Student: What surface does this nanobody cover on its target, the camelysin metallo-endopeptidase from Nocardioides?

The target sequence is: MTRPGTHRRPPRRAARSRSGAGVRLATSLALVAGAAAVAGLGTYGSFTSSTSASESLAAGEVKLDLTNQAAQGFNVAATGLVPGDSAQRAVQLTRSAATEAFGSVLLSTTGAGPLVTDAQGLKIAVDQCTVPWTKVNNTMVLSCSGTTTTVLTTRPVVMTGQALAPVTTSLNGTGAAANLRVTLSLPTEAGNNLQGAAATIGFTFDATQRAAQAR

The starting nanobody is: QVQLVESGGGLVQAGGSLRLSCAASGLTIEYYSLGWFRQAPGKEREFVAAISKFDDTDYADSVKGRFTISRDNSKNTQYLQMNSLKPEDTAVYYCAAGRHSNYYGEEDMDYWGQGTQVTVSS

Computed backbone of the complex, before any changes:
């Protein structure tokens, strides 16, 4: 990777917030939560069959092959968040040529604890790009060089059976793929009680059959 | 007082492996984006690898597939596993930490180690 002349961050609240005063206090000492060794969804066999090429993905990408026979998914550990933080994950969903077109694609997410249940807790947004998402140089920010479509506007992170109509359209289309950017964020309004809180957010994509025909 | 201390550098034959460690004190790496940079003689310092506080990773094209960044929050230490080393990987390697969760360019890093030499002989 060639290092271009560095990306400039957005302006911070105070350009000098890291002057020597903070050094004597040490930077924020969060509670040592210990590594959250979460088993994820290990008992869900459908997740183990979703992709054989996860290591070939760009850093942080998830690839899932959807069928109408089993849900597919993954987990994200949300740790170390402070108010105003966000994280993005690229997720590519595919439908093989052997799989019939879907009636719908539903997203369900799970999570527990105050990071998830607080009104100012974790939020989720989902966007789709006509091409795979790519990182902006020297950032974890994902950009779309094609056309972006909003799939879910920012909302509380837990949901059940949320229909993703633009995703269904893309999976039933010629490319049979949907390139998603999942954004998890902790609002700037989040209380200090949420700093250092952790949660495992489970994502489950369920592709359903088309509606039954009249008899 | 923040310190980042690299270890694990040294001399290795081409095709060999090294694992660099970067132990932190005075900060909790869980809340930082972490990175490795390197500088060969007569060259500008260049990005090698980064890992966000959410475990998203990024790598320079020249090291993808050969190097792996990781961290162990319980030991407050980050690592760079370097496999299939080439003479072109010879450089001083620096670890770094920055407060922003999404940016890890050289100007985004707030703290730097003193560096450790890696030499790959042909």
């Amino acid at each position: 990777m060639t290092r271009p002349g560095t990306h400039r961050r957005p302006p911070r609240r105070a350009a000098r917030s890291r002057s020597g005063a903070g050094v004597r206090l040490a930077t924020s000492l969060a509670l040592v939560a210990g590594a959250a060794a979460v088993a994820g969804l290990g008992t869900y066999g459908s997740f183990t069959s979703s992709t054989s090429a996860s290591e070939s993905l760009a850093a942080g990408e998830v690839k899932l092959d959807l069928t109408n026979q089993a849900a597919q998914g993954f987990n994200v550990a949300a740790t170390g968040l402070v108010p105003g933080d966000s994280a993005q994950r690229a997720v590519q969903l595919t439908r093989s040529a052997a799989t019939e077109a879907f009636g719908s694609v539903l997203l369900s997410t799970t999570g527990a604890g105050p990071l998830v249940t607080d009104a100012q807790g974790l939020k989720i947004a989902v966007d789709q790009c006509t091409v795979p998402w790519t990182k902006v140089n020297n950032t974890m920010v994902l950009s779309c060089s094609g056309t972006t479509t909003t799939v879910l506007t920012t909302r509380p992170v837990v949901m059940t059976g949320q229909a993703l109509a633009p995703v269904t359209t893309s999976l039933n289309g010629t490319g049979a793929a949907a390139n998603l950017r999942v954004t998890l964020s902790l609002p700037t309004e989040a209380g200090n009680n949420l700093q250092g809180a952790a949660a495992t957010i489970g994502f489950t994509f369920d592709a359903t059959q088309r509606a039954a025909q009249a008899r | 007082q923040v310190q980042l201390v690299e270890s694990g550098g040294g001399l290795v034959q081409a095709g060999g492996s090294l694992r660099l460690s970067c132990a932190a004190s005075g900060l909790t790496i869980e809340y930082y984006s972490l990175g490795w940079f390197r500088q060969a003689p007569g060259k500008e310092r260049e990005f090698v690898a980064a890992i966000s506080k959410f475990d998203d990773t990024d790598y320079a094209d020249s090291v993808k597939g050969r190097f792996t960044i990781s961290r162990d929050n319980s030991k407050n230490t980050q690592y760079l596993q370097m496999n299939s080393l080439k003479p072109e990987d010879t450089a001083v390697y620096y670890c770094a930490a920055g407060r922003h969760s999404n940016y890890y360019g050289e100007e985004d890093m707030d703290y730097w180690g003193q560096g450790t030499q890696v030499t790959v002989s042909s």

Tutor: It lies across a patch of strands and loops, mainly using CDR2 and CDR3. All structures and binding outcomes here are computed predictions, not measurements. Numbering runs sequentially along each chain, without an antibody scheme. Each mutant is built from and compared with the reference, the best design so far.

Student: What happens with G105E and Y111M in CDR3?

Tutor: Predicted affinity decreases sharply. G105 only grazes target R3 and N138, and Y111 has no stable contact. The mutant cannot be placed reliably. Losing glycine's flexibility may matter, but these sparse contacts do not explain the drop.

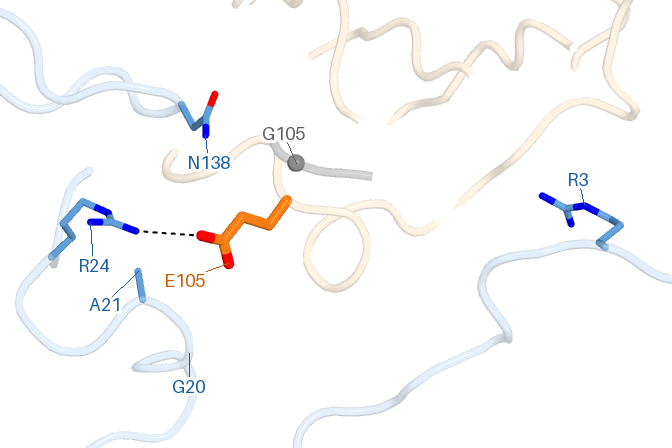
G105E near target R3 and N138, with the old side chain gray, the new one orange and target residues blue. These views use one predicted model apiece and draw its polar contacts as dashes; the discussion ignores those that don't recur across predictions.

Student: And E30I in CDR1 with N102S in CDR3?

Tutor: Predicted affinity is essentially unchanged, so the reference stays. Although the pose differs, I30 rests against target G80 as glutamate does. S102 keeps the backbone hydrogen bond with target M140, which needs no particular side chain, and adds one to the backbone of target S86.

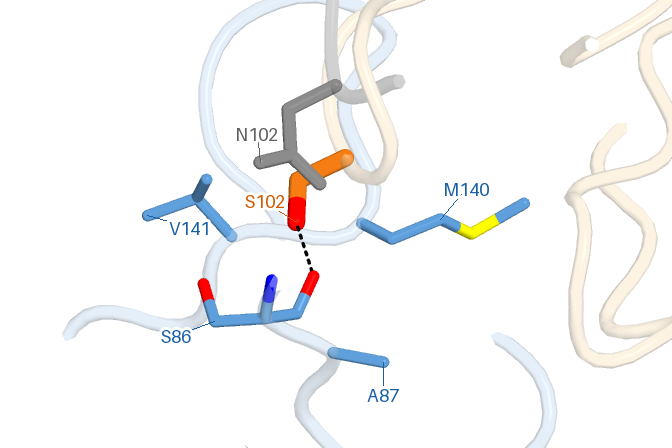
N102S with target S86, M140 and V141.

Student: What about Y103H and E106W in CDR3?

Tutor: This is a poorer predicted binder. Y103 lies against target R9, P10 and T139, while E106 brushes target R3. Histidine's smaller ring may cover less surface, but the mutant's placement is uncertain.

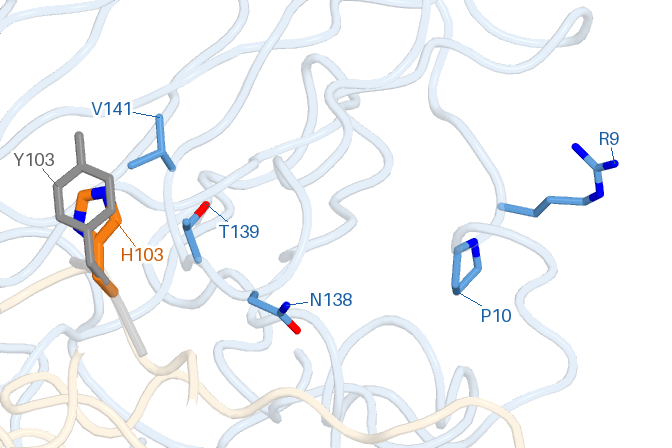
Y103H with target R9, P10 and T139.

Student: How do T28I in CDR1 and D58E in CDR2 fare?

Tutor: They make a much poorer predicted binder, with no dependable pose. T28 has no lasting contact, whereas D58 sits against target K135. A longer side chain might fit badly there, though either substitution could be responsible.

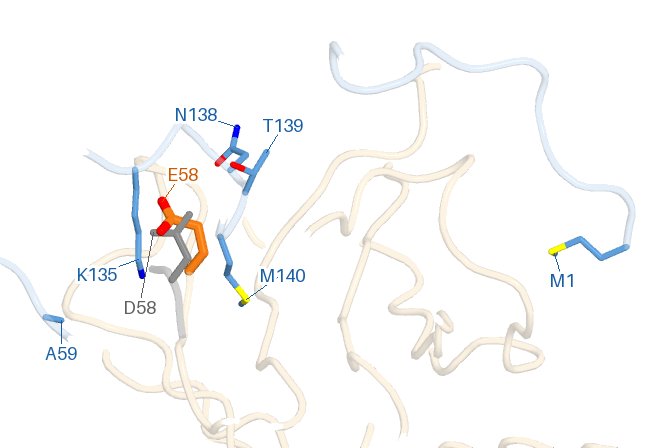
D58E with target K135, N138 and M140.

Student: And E30S with F54G in CDR2?

Tutor: Predicted affinity decreases steeply. E30 touches target G80, and F54 nestles against target L81, S86 and A87. No reliable pose emerges, plausibly because glycine removes that hydrophobic packing.

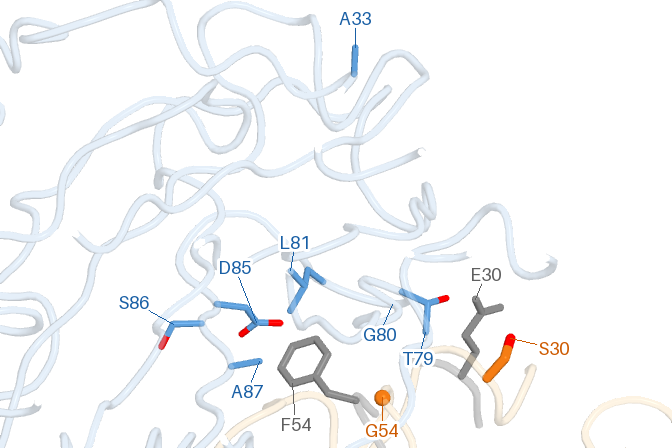
F54G and E30S with target G80, L81, S86 and A87.

Student: What do D55L and D58T do in CDR2?

Tutor: Predicted affinity increases, and this becomes the reference. Position 55 has no stable contact before or after. Position 58 moves from target K135 to N138, T139 and M140, a loop that may suit threonine's compact, partly nonpolar side chain, although neither substitution is isolated. As the pose shifts, binder framework F47 meets target N138, and binder K53 hydrogen bonds to the backbone of target G80. Some CDR1 packing is lost, as is binder Y104's backbone bond with target N138.

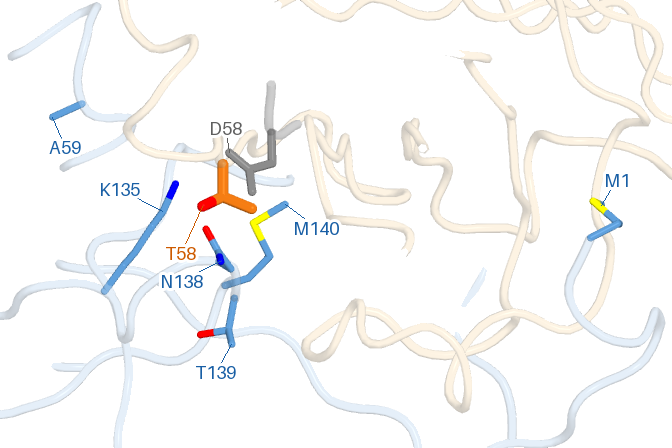
D58T with target K135, N138, T139 and M140.

Student: How about Y59N in CDR2 with Y103D?

Tutor: The mutant is a far poorer predicted binder. In the reference, Y59 skims target N138 and Y103 leans on target V141. Replacing a ring with a charge beside valine is probably unfavorable, but there is no trustworthy pose to check.

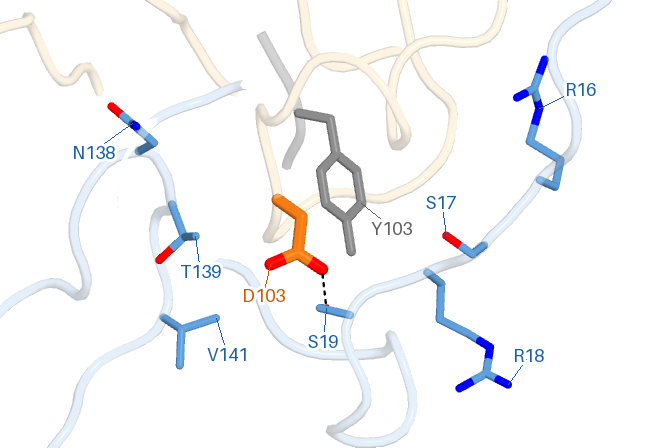
Y103D with target N138, T139 and V141.

Student: And L55F with T57Y in CDR2?

Tutor: There is a large decrease in predicted affinity. L55 has no steady partner, while T57's backbone hydrogen bonds to target K135. Two bulky rings may disturb the loop presenting that backbone, though the new contacts are unresolved.

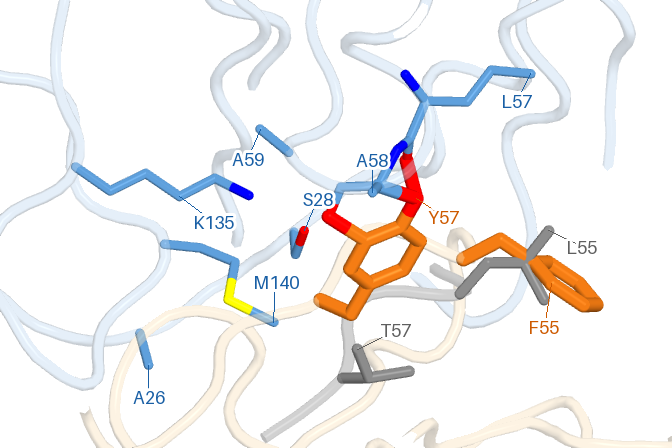
T57Y and L55F with target A58, K135 and M140.

Student: What comes of pairing E30I with Y104R in CDR3?

Tutor: It is a better predicted binder and becomes the reference. Position 30 only brushes target T79 and G80 either way. Y104 contacts target M140, whereas R104 lies against target V141 in a different pose. Arginine's long carbon stem can pack against valine, but the gain cannot be assigned to it alone.

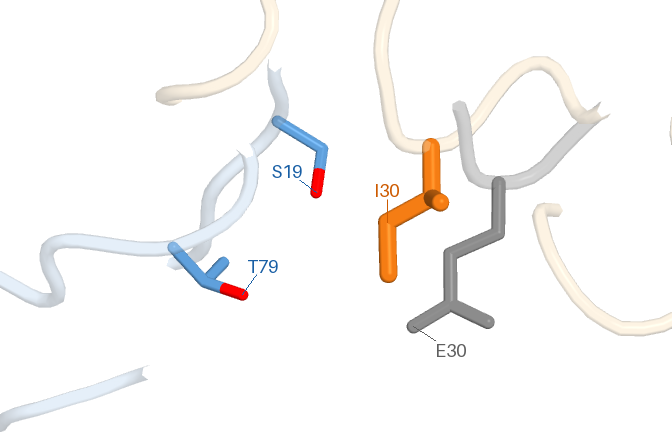
E30I with target S19 and T79.

Student: What about K53R in CDR2 with Y111F?

Tutor: Predicted affinity decreases. R53 keeps lysine's salt bridge with target D85 and hydrogen bond to the backbone of target G80, and position 111 still lacks stable contacts. The pose shifts, however, and binder F54 loses target A77. Perhaps the broader arginine head nudges the loop.

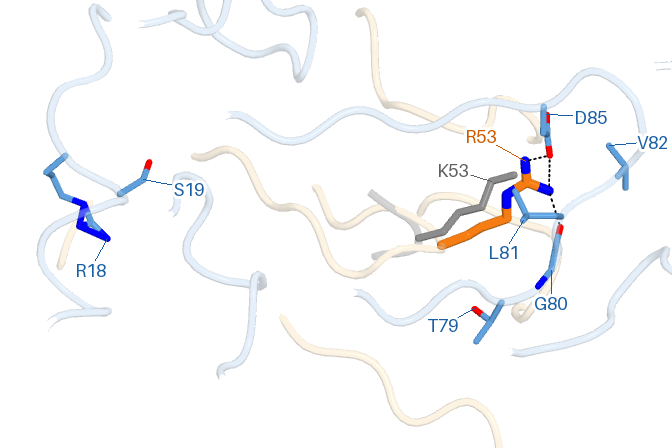
K53R with target G80 and D85.

Student: And F54W with T58D?

Tutor: This is a much poorer predicted binder, with no reliable placement. F54 fits against target A77, A78, L81 and A87. T58 contacts target T139 and M140, hydrogen bonding to the former's backbone. Tryptophan may be too large, or restoring aspartate may sacrifice useful packing.

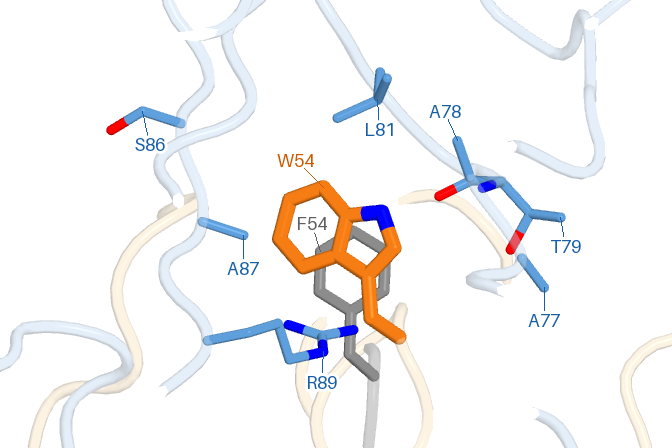
F54W with target A77, A78, L81 and A87.

Student: How do R99N and S101L in CDR3 turn out?

Tutor: Predicted affinity decreases greatly. R99 only grazes the target, but S101 hydrogen bonds to target D85 through both backbone and side chain. Leucine has no hydroxyl to offer that carboxylate, a possible cause, though the mutant's pose is uncertain.

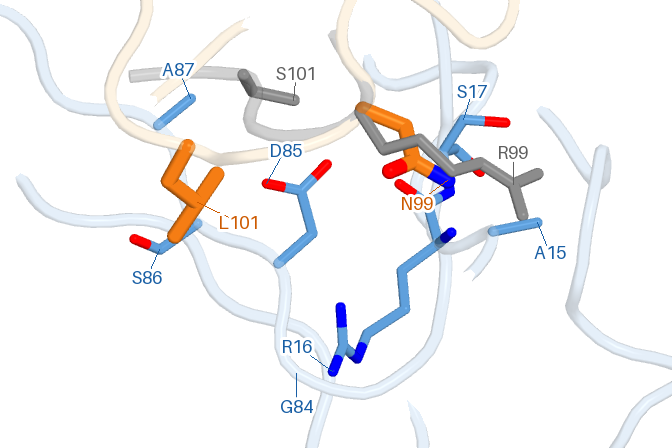
S101L and R99N laid onto the earlier design's pose, near target D85 and S86.

Student: What of Y103R and D110E, also in CDR3?

Tutor: They give a far poorer predicted binder. Y103 by now lies along target N138, T139 and M140, pairing backbones with M140, while D110 has no stable contact. No convincing pose forms, perhaps because flexible, charged arginine cannot replace a flat ring.

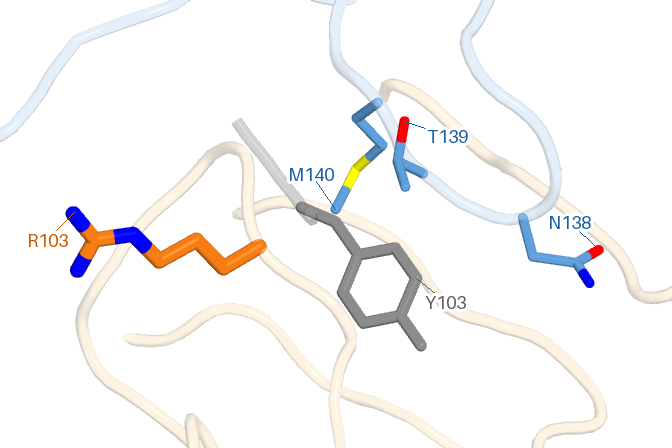
Y103R with target N138, T139 and M140.

Student: And Y59K with R104N?

Tutor: Predicted affinity decreases. Position 59 still skims target N138, and position 104 still touches target V141, so those contacts do not explain it. In the shifted pose, binder S101 trades its bonds with target D85 for one to the backbone of target S86.

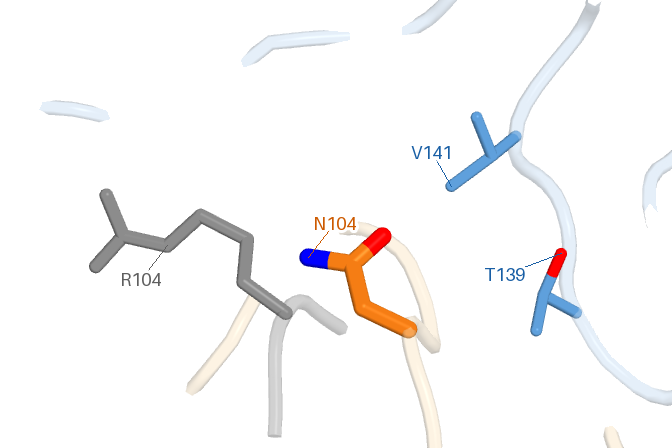
R104N with target T139 and V141.

Student: What happens with F54L and, in CDR3, H100T?

Tutor: Predicted affinity increases, making this the reference. L54 keeps target A78 and L81, gives up A77 and A87, and hydrogen bonds through its backbone to target R89. T100 loses histidine's faint contact with target D85. The pose shifts, and binder D56 gains packing against target R89. Smaller, still hydrophobic leucine may let CDR2 settle, though H100T could contribute. Binder S101 makes the same bond trade as in the previous mutant, so that trade alone explains neither outcome.

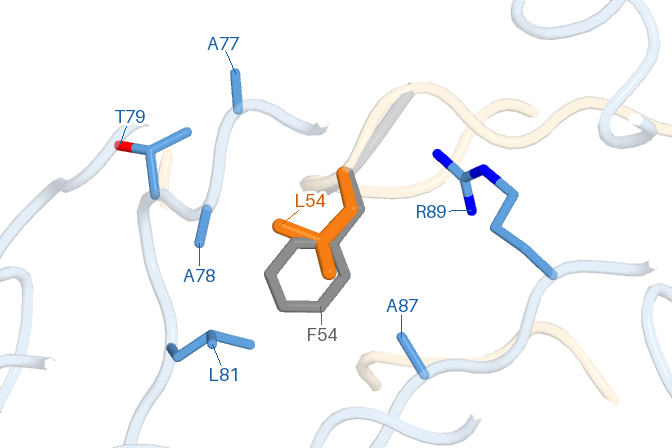
F54L with target A78, L81 and R89, the old binder laid onto the new pose.

Student: How about N102G with R104Y?

Tutor: Predicted affinity decreases sharply. N102 only brushes the target, while G102 pairs backbones with target M140. Position 104 moves from target V141 to T139 and M140. Meanwhile, binder K53 loses its packing against target G80, and binder L54 and D56 lose a hydrogen bond and packing, respectively, with target R89. The new CDR3 contacts seem to come at CDR2's expense.

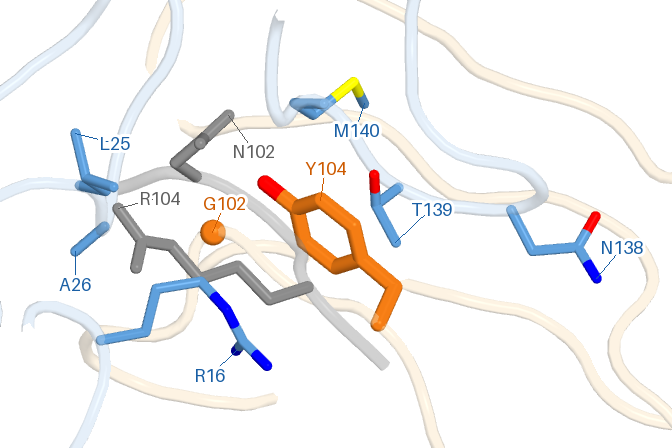
N102G and R104Y with target T139 and M140, the old binder laid onto the new pose.

Student: And D56I in CDR2 with Y103F?

Tutor: That is a poorer predicted binder. D56 forms salt bridges with target R89 and K135, whereas I56 merely rests against target G60 and M140. Binder L54 also loses its bond to target R89 as the pose shifts. F103 preserves tyrosine's contacts, so the missing charge is the likelier cause.

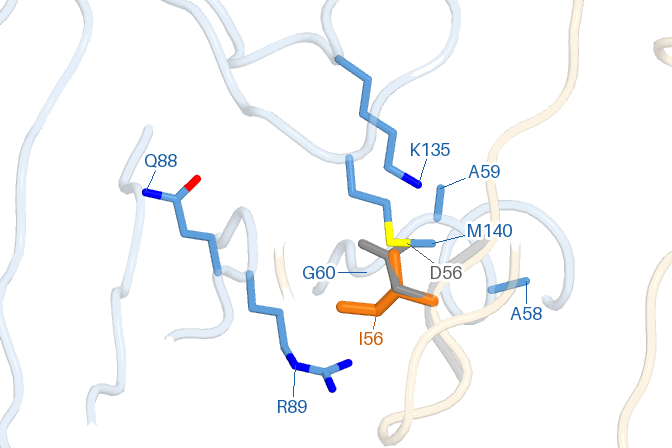
D56I with target G60, R89, K135 and M140, the old binder laid onto the new pose.

Student: Which design is best overall?

Tutor: The one carrying E30I, F54L, D55L, D58T, H100T and Y104R. It is a far better predicted binder than the start, with a confidently modelled interface.

Its sequence is: QVQLVESGGGLVQAGGSLRLSCAASGLTIIYYSLGWFRQAPGKEREFVAAISKLLDTTYADSVKGRFTISRDNSKNTQYLQMNSLKPEDTAVYYCAAGRTSNYRGEEDMDYWGQGTQVTVSS

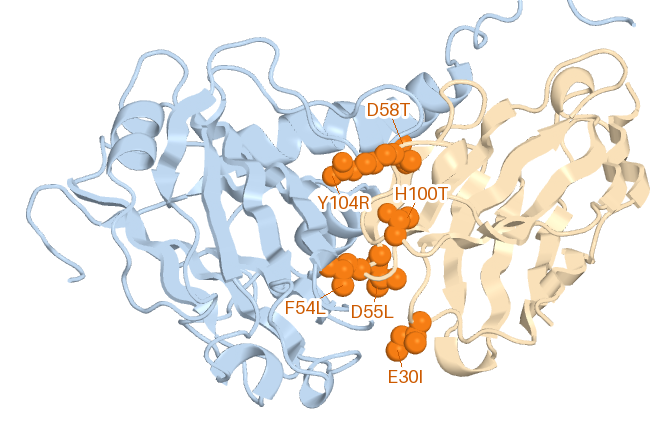
The whole final complex, with the target pale blue, the binder pale orange and side chains that differ from the start as orange spheres.

Student: So what does this target want from a binder?

Tutor: The predictions favor a CDR2 with complementary charges: lysine at 53 for target D85, and aspartate at 56 for target R89 and K135. They also favor a medium hydrophobic side chain at 54 against target A78 and L81, and compact threonines at 57 and 58, bonding to the backbones of target A58 and T139. In CDR3, they favor a small polar residue at 101 beside target D85 and S86, an aromatic ring at 103 along target N138 to M140, and arginine at 104 against target V141.

Since substitutions come in pairs, these preferences are inferences. The predictions argue against glycine or tryptophan at 54, losing the charge at 56, bulk at 57 or 101, acids at 58, and either charge at 103.